# Swaps in a nanobody against a MarR family transcriptional regulator

The target is a MarR family transcriptional regulator from Pseudomonadota, or possibly one domain of it.

Target sequence: MLIHCKRAYEPAMADDGQRFLVDRLWPRGVSHERLQAQWLKEVAPSNELRQWFDHRAERWDEFRQRYWRELAAQPRSLAPLRDALAAGPVTLVYGARDTGHNQAVALRDYLLAHPRRAA

Starting nanobody, numbered sequentially along the chain and not by an antibody scheme: QVQLVESGGGSVQAGGSLRLSCAASGQTLSTYSMGWFRQAPGKEREGVAALYGKYGWEYYADSVKGRFTVSLDNAKNTVYLQMNSLKPEDTALYYCAAPKPGAWIRLLPSTYAYWGQGTQVTVSA

A model of the two together, with the target as the first chain:
Amino acid sequence: MLIHCKRAYEPAMADDGQRFLVDRLWPRGVSHERLQAQWLKEVAPSNELRQWFDHRAERWDEFRQRYWRELAAQPRSLAPLRDALAAGPVTLVYGARDTGHNQAVALRDYLLAHPRRAA
Amino acid sequence: QVQLVESGGGSVQAGGSLRLSCAASGQTLSTYSMGWFRQAPGKEREGVAALYGKYGWEYYADSVKGRFTVSLDNAKNTVYLQMNSLKPEDTALYYCAAPKPGAWIRLLPSTYAYWGQGTQVTVSA
């Protein structure tokens, strides 16, 4: 199972598979045509959680735990991602500068830890 | 196998409208993705619009956004491209296409595996 995390400002490549933007806000300076990603705003962290995290790496472990609880509470929001993973690779696109401590990384880890159950 | 047949091309004066159809056989478009592409003489094939059938997501090239609309008729297993406010630069052979499994389904031709024969659109000044 291949789940990539890629900054919105990096070039899109064919081997990215299906591309999903997992930010609540659209990245500045990137057109829809250039980004070539489906915006899944509903899987992004809540505004409260995002504002509390405020890119503070010391809060990373708690951010992951709280974000995972948000994802578990709304499992239907993950359906497009799970459908795409069943068909091939997926790239989670994000805007943050920190490539190790962002919601795309936390979401990737969630999907790997909680694979789709049989119908 | 998926077979795709385009229709609805023709000649129209600038400012006019046309509706292209892409009839699919071999699979149901409501759970499938489809793209519209075009190629003018002497130019590379370019993406125009795409539809992700299951979720109804629509994508458009910047050059056609606001003028073209993609839609799906599940009963007829047919995808449409409504082209309004046509310009001479829209003159091209238009293709519908279906993607490779697990491939990038946007407007990148290399991610599509099945192609129709094309239907000509000619827009006079």

All structures and outcomes described here are computed predictions, and none has been checked in the laboratory.

## CDR3 near the target's G17

The first design makes the swap G102->K in the binder's CDR3, where the glycine only grazes the target's G17, A87, G88 and P89. It ranks worse than the starting nanobody, which remains the running best. The model finds no reliable way to place the variant on the target. A long, charged side chain may be hard to fit where the backbone runs this close to the target surface.

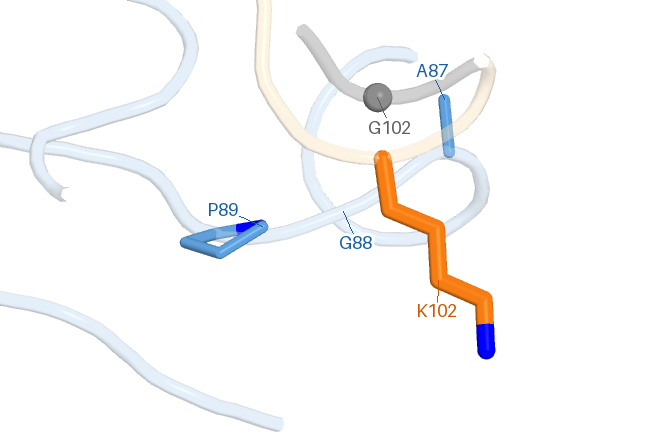
The binder's G102->K swap beside target residues A87, G88 and P89, with the old side chain in gray, the new one in orange and the target's residues in blue. Only one of the repeated predictions is pictured each time, with dashes for its possible hydrogen bonds; some don't hold up in repeat predictions, and the text doesn't count them.

W104->Y changes a CDR3 tryptophan that makes only faint contact with the target's G17. The result is a predicted loss, and the swap is dropped. The binding position becomes uncertain, which so marginal an original contact does not explain. One possibility is that tyrosine's polar hydroxyl is poorly accommodated here.

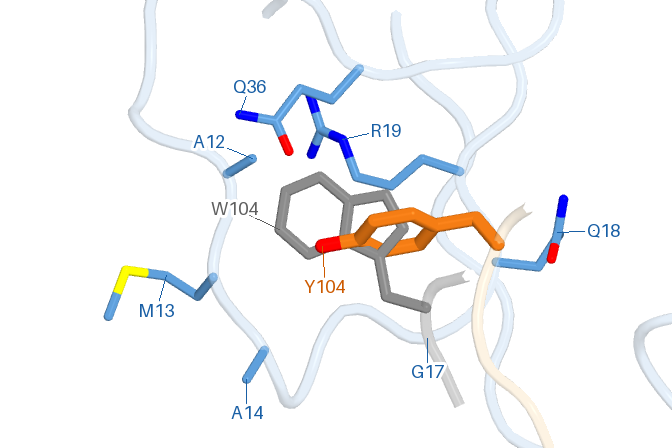
The binder's W104->Y swap with target residues A12 to A14, G17 to R19 and Q36.

## CDR2 and the target's D83

The binder's K54, in CDR2, forms a salt bridge with D83 on a target helix, and K54->E reverses its charge. This design is a far poorer predicted binder than the starting nanobody. It has no well-defined placement on the target. Glutamate cannot keep the salt bridge and would put a negative charge beside the aspartate, so lost attraction and added repulsion probably both contribute.

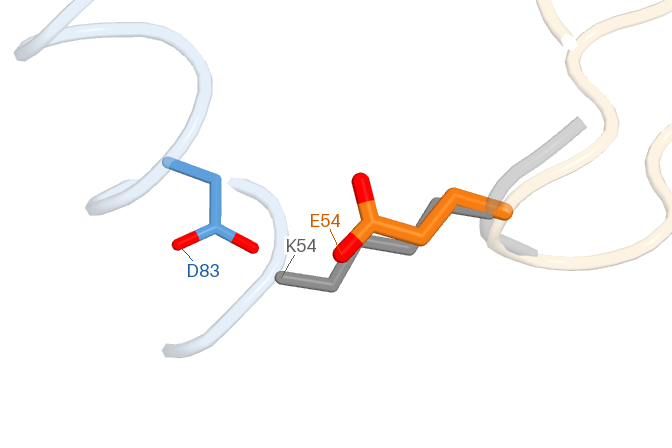
The binder's K54->E swap and the target's D83.

K54->H replaces the same salt-bridging lysine with a shorter, mostly neutral side chain. It too ranks far worse, so the lysine stays. Again no dependable complex emerges. Since histidine brings no negative charge, the two swaps together suggest that avoiding repulsion is not enough, and that D83 calls for a positive group with enough reach.

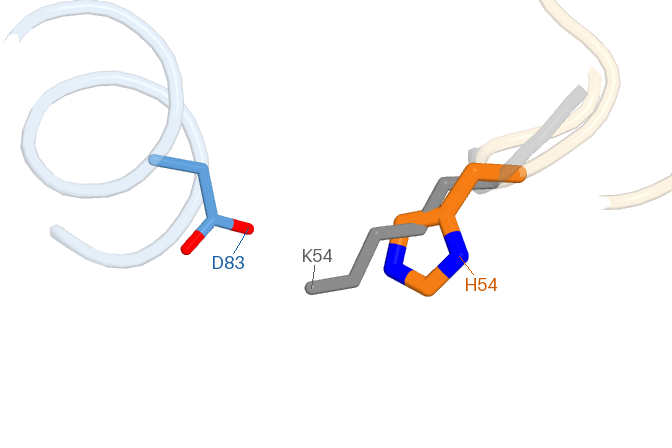
The binder's K54->H swap and the target's D83.

## The target surface around Q38

In CDR3, R106->Q replaces an arginine that lies against the target's loop residues Q36, A37 and Q38. The swap brings a predicted gain, and this design becomes the running best. Glutamine rests on Q36 alone, so the improvement does not come from wider contact. The arginine had no salt bridge with the target, and a shorter, neutral, polar side chain may simply sit more easily against this uncharged loop.

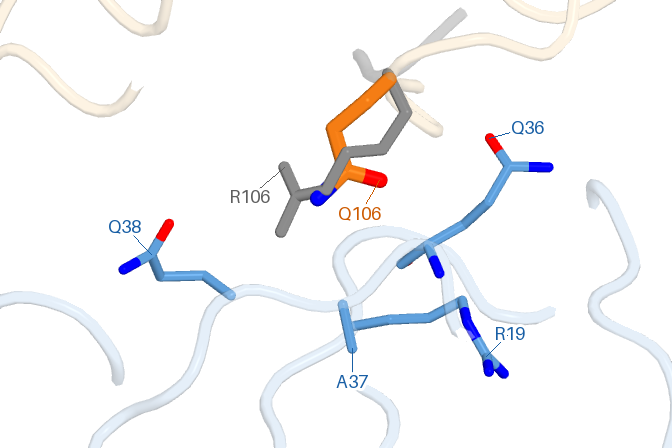
The binder's R106->Q swap with target residues R19, Q36, A37 and Q38.

The binder's W57, in CDR2, nestles against the target's F20, Q38, L40 and P80, and W57->L substitutes a smaller aliphatic group. The predicted loss against the running best is large, and tryptophan is retained. The leucine variant cannot be positioned with confidence. Although leucine is also hydrophobic, it probably cannot span this largely nonpolar patch as the broad indole ring does.

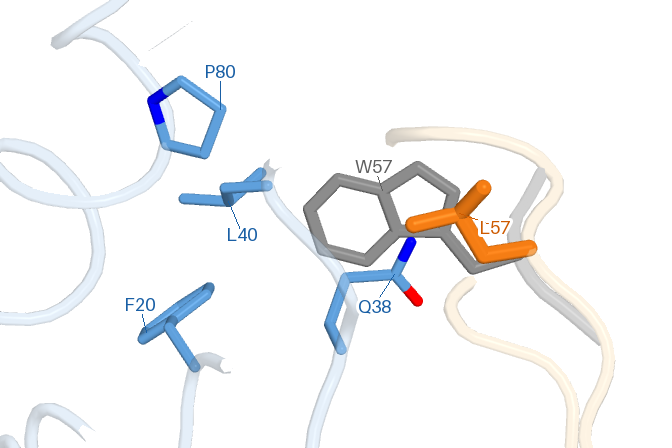
The binder's W57->L swap, laid onto the earlier design's pose, with target residues F20, Q38, L40 and P80.

## CDR3 around the target's A14, G17 and Q18

S110->E puts a negative charge at a CDR3 position whose serine just brushes the target's A14. The design is a better predicted binder and takes over as the running best, now carrying R106->Q/S110->E. Glutamate touches A14 as lightly as serine did, so the contacts do not account for the gain.

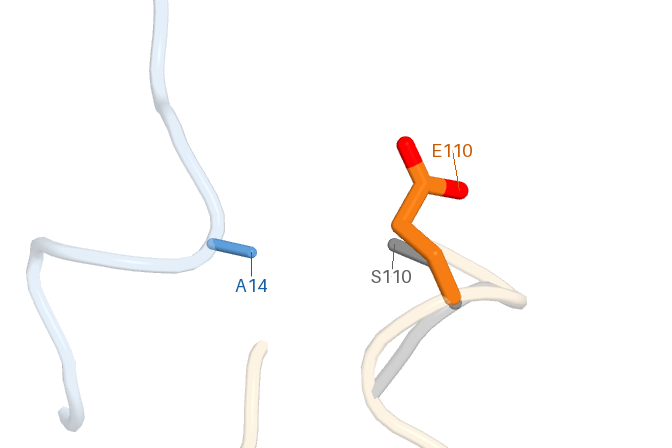
The binder's S110->E swap and the target's A14.

Nearby in CDR3, the binder's L108 rests on the target's A14, and L108->K exchanges it for a charged residue. This ranks far worse than the running best and is not kept. Lysine leaves A14 and only skims A12 and Q36, while the binder's I105 picks up packing on the target's A12 and M13. The likely cost is the loss of nonpolar cover over A14, for which the rearranged loop does not appear to compensate.

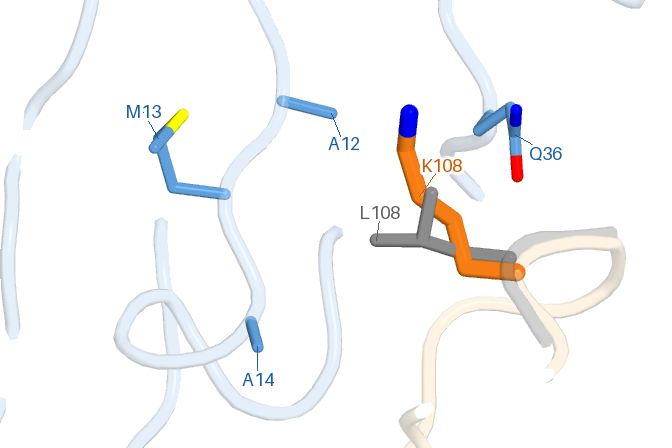
The binder's L108->K swap with target residues A12, M13, A14 and Q36.

W104->F returns to the CDR3 tryptophan, which in the running best leans on Q18 in a target strand. A large predicted gain follows, and the swap joins the previous two in a new running best. Phenylalanine itself makes only light contact with G17 and Q18, but its neighbors change. The binder's Y52 gains a hydrogen bond to Q18, and its I105 moves off the target's Q36 and onto A14 and G17.

The smaller ring may let these residues settle into better positions. Tyrosine is also smaller than tryptophan yet ranked worse, which points to a preference for a ring without a hydroxyl, although tyrosine was tried before the swaps at 106 and 110.

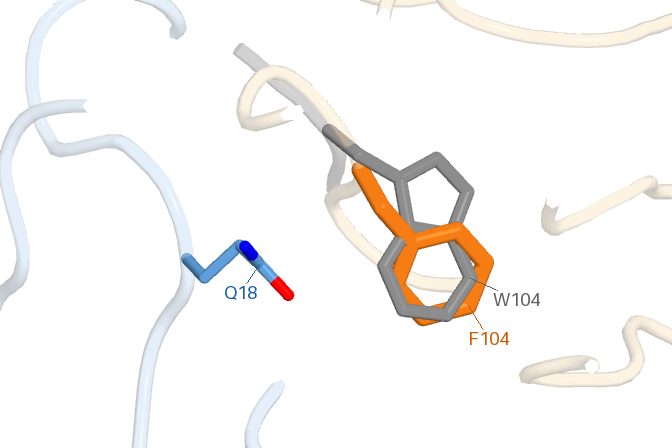
The binder's W104->F swap and the target's Q18.

G102->A adds just a methyl group to the CDR3 glycine, which now lies at the fringe of the target's G17, Q18, A87 and P89. The design is a far poorer predicted binder, and glycine is kept. Alanine does press against A87, but the binder's I105 loses G17 and regains Q36, partly reversing the shift seen with F104. Taken with the lysine result, this suggests that the loop needs either the small size of glycine or the backbone shapes it allows.

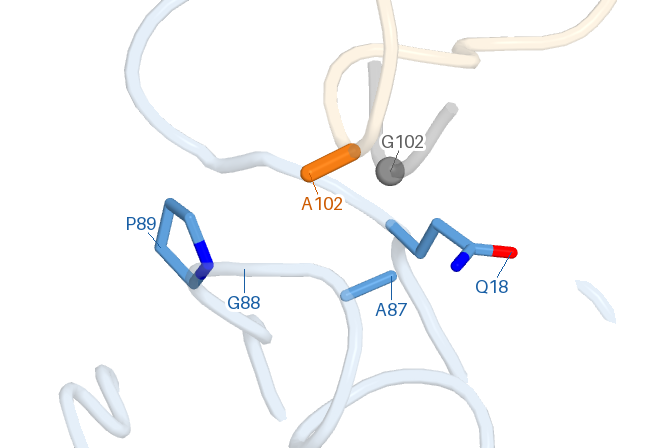
The binder's G102->A swap with target residues Q18, A87, G88 and P89.

The binder's T111, also in CDR3, sits against the target's A14, and T111->M gives it a longer, more hydrophobic side chain. The outcome is a large predicted loss, leaving the running best unchanged. Methionine still contacts A14, and new interactions appear elsewhere: the binder's F104 packs against Q18, its L108 against Q36, and its Q106 hydrogen-bonds to the backbone of A37. However, the hydrogen bond from Y52 to the target's Q18 disappears. The longer side chain may push CDR3 into an arrangement whose added contacts are worth less than the fit it gives up.

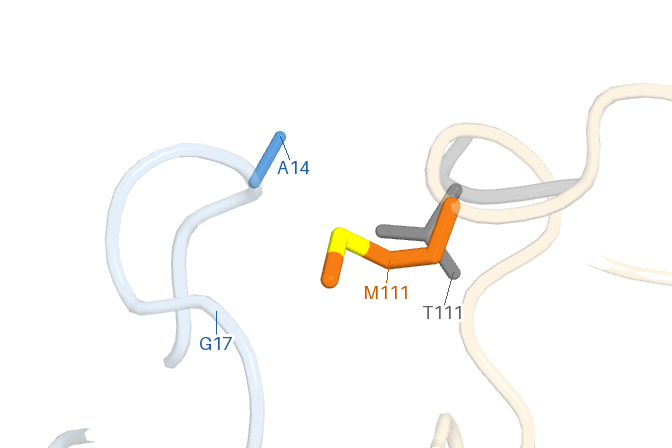
The binder's T111->M swap with target residues A14 and G17.

## The target's P80 and D83

In CDR2, Y55->M removes a tyrosine that lies on the target's P80 and hydrogen-bonds to D83. The design ranks far worse than the running best and is set aside. The model no longer settles on a credible complex. Methionine offers neither a flat ring for the proline nor a hydroxyl for the aspartate, and this swap cannot show which of the two matters more.

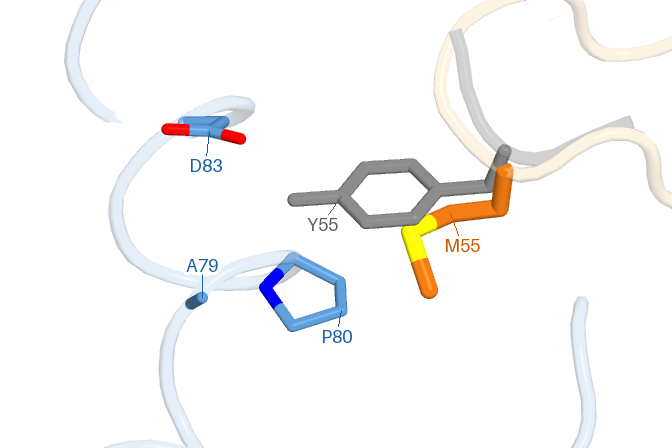
The binder's Y55->M swap, laid onto the earlier design's pose, with target residues A79, P80 and D83.

## The target surface from A12 to R19

The binder's I105, in CDR3, fits against the target's A14, G17 and R19, and I105->Y puts a bulkier aromatic residue in its place. The predicted loss is large, so isoleucine stays. Tyrosine keeps G17 but trades A14 and R19 for Q18. The binder's L108 gains packing on Q36, while its Y52 loses the hydrogen bond to Q18. The ring probably fits the isoleucine's spot poorly and intrudes on the pairing between Y52 and Q18.

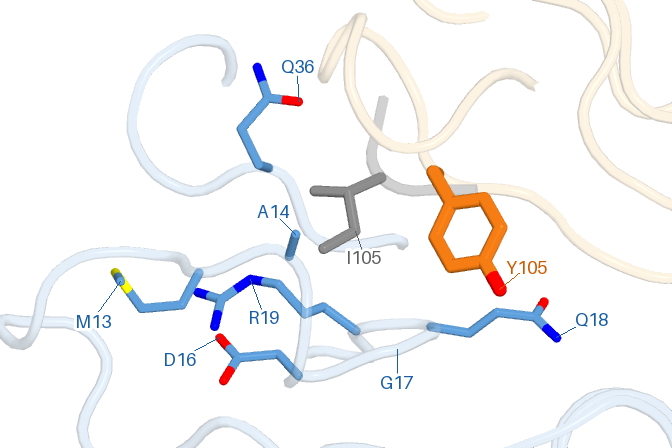
The binder's I105->Y swap with target residues M13, A14, D16 to R19 and Q36.

L108->F enlarges a CDR3 leucine that by now only brushes the target's A12, M13, A14 and Q36. Predicted binding is essentially unchanged, and the running best keeps leucine. Phenylalanine packs more fully on A12, M13 and A14, with no evident benefit. Alongside the lysine result, this suggests that the position favors nonpolar character but has some latitude in size.

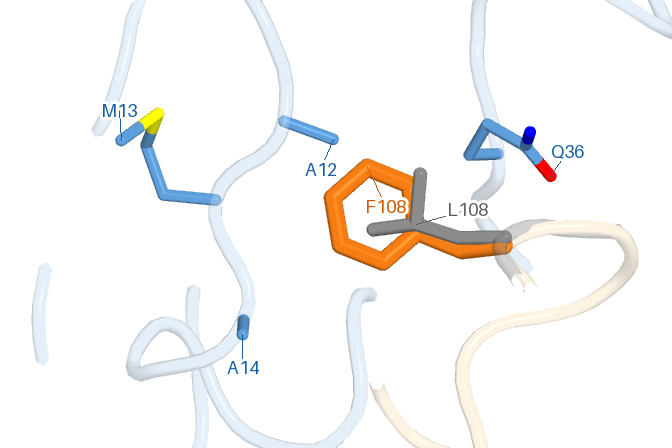
The binder's L108->F swap with target residues A12, M13, A14 and Q36.

Y52->S shortens the CDR2 tyrosine that both rests on the target's Q18 and hydrogen-bonds to it. This design is a far poorer predicted binder than the running best, and the swap is discarded. Serine makes no lasting contact with the target. It retains a hydroxyl, but is presumably too short to bring that group to Q18, and it has no ring to supply the packing.

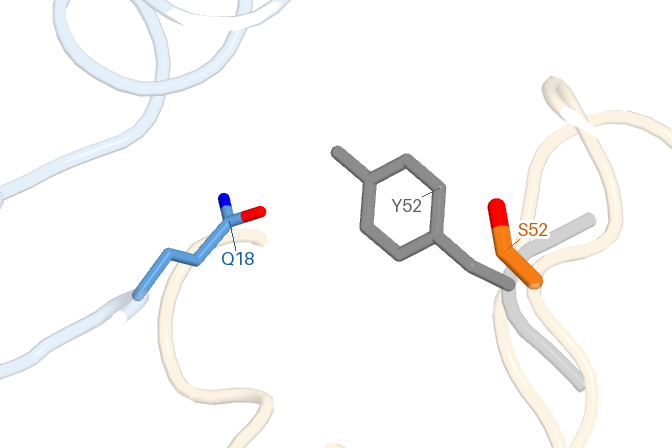
The binder's Y52->S swap and the target's Q18.

## The resulting complex

The best design overall carries W104->F/R106->Q/S110->E, all in CDR3. It ranks far better than the starting nanobody, and its interface is predicted with confidence.

Final sequence: QVQLVESGGGSVQAGGSLRLSCAASGQTLSTYSMGWFRQAPGKEREGVAALYGKYGWEYYADSVKGRFTVSLDNAKNTVYLQMNSLKPEDTALYYCAAPKPGAFIQLLPETYAYWGQGTQVTVSA

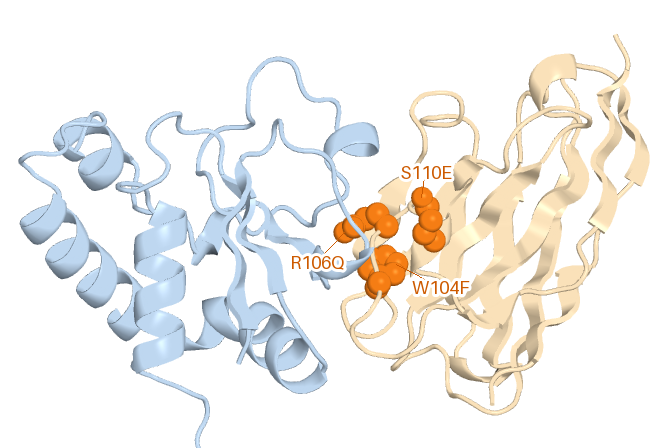
The whole final complex, with the target in pale blue, the binder in pale orange and the side chains that differ from the start as orange spheres.

## What the predictions favor against this target

In CDR2, the predictions favor a long, positive side chain at the binder's position 54 for the target's D83, and a broad aromatic ring at 57 for F20, Q38, L40 and P80. They also favor tyrosines that both pack and hydrogen-bond, with Y55 serving P80 and D83, and Y52 serving Q18. The binder's Y59 hydrogen-bonds to Q38, and its D62 and L107 make backbone hydrogen bonds with E33 and Q36 respectively. These three positions were not varied, so their importance is untested, as is the effect of D62 lying near the like charge of E33.

In CDR3, the preference appears to be for fit over bulk. It means glycine at 102, phenylalanine at 104, and compact side chains at 105 and 111 against the target's A14. Position 108 does best with a nonpolar residue, and 106 with neutral glutamine in place of arginine beside Q36 and A37. Glutamate at 110 is also favored, for reasons the contacts leave open.

The predictions argue against removing the positive charge facing D83, replacing the CDR2 aromatics with smaller or non-aromatic residues, placing tyrosine at 104 or lysine at 108, and enlarging positions 102, 105 or 111. Extra contacts alone are a poor guide here, since designs that add them rank far worse when the Y52 hydrogen bond to Q18 or the seating of I105 is disturbed.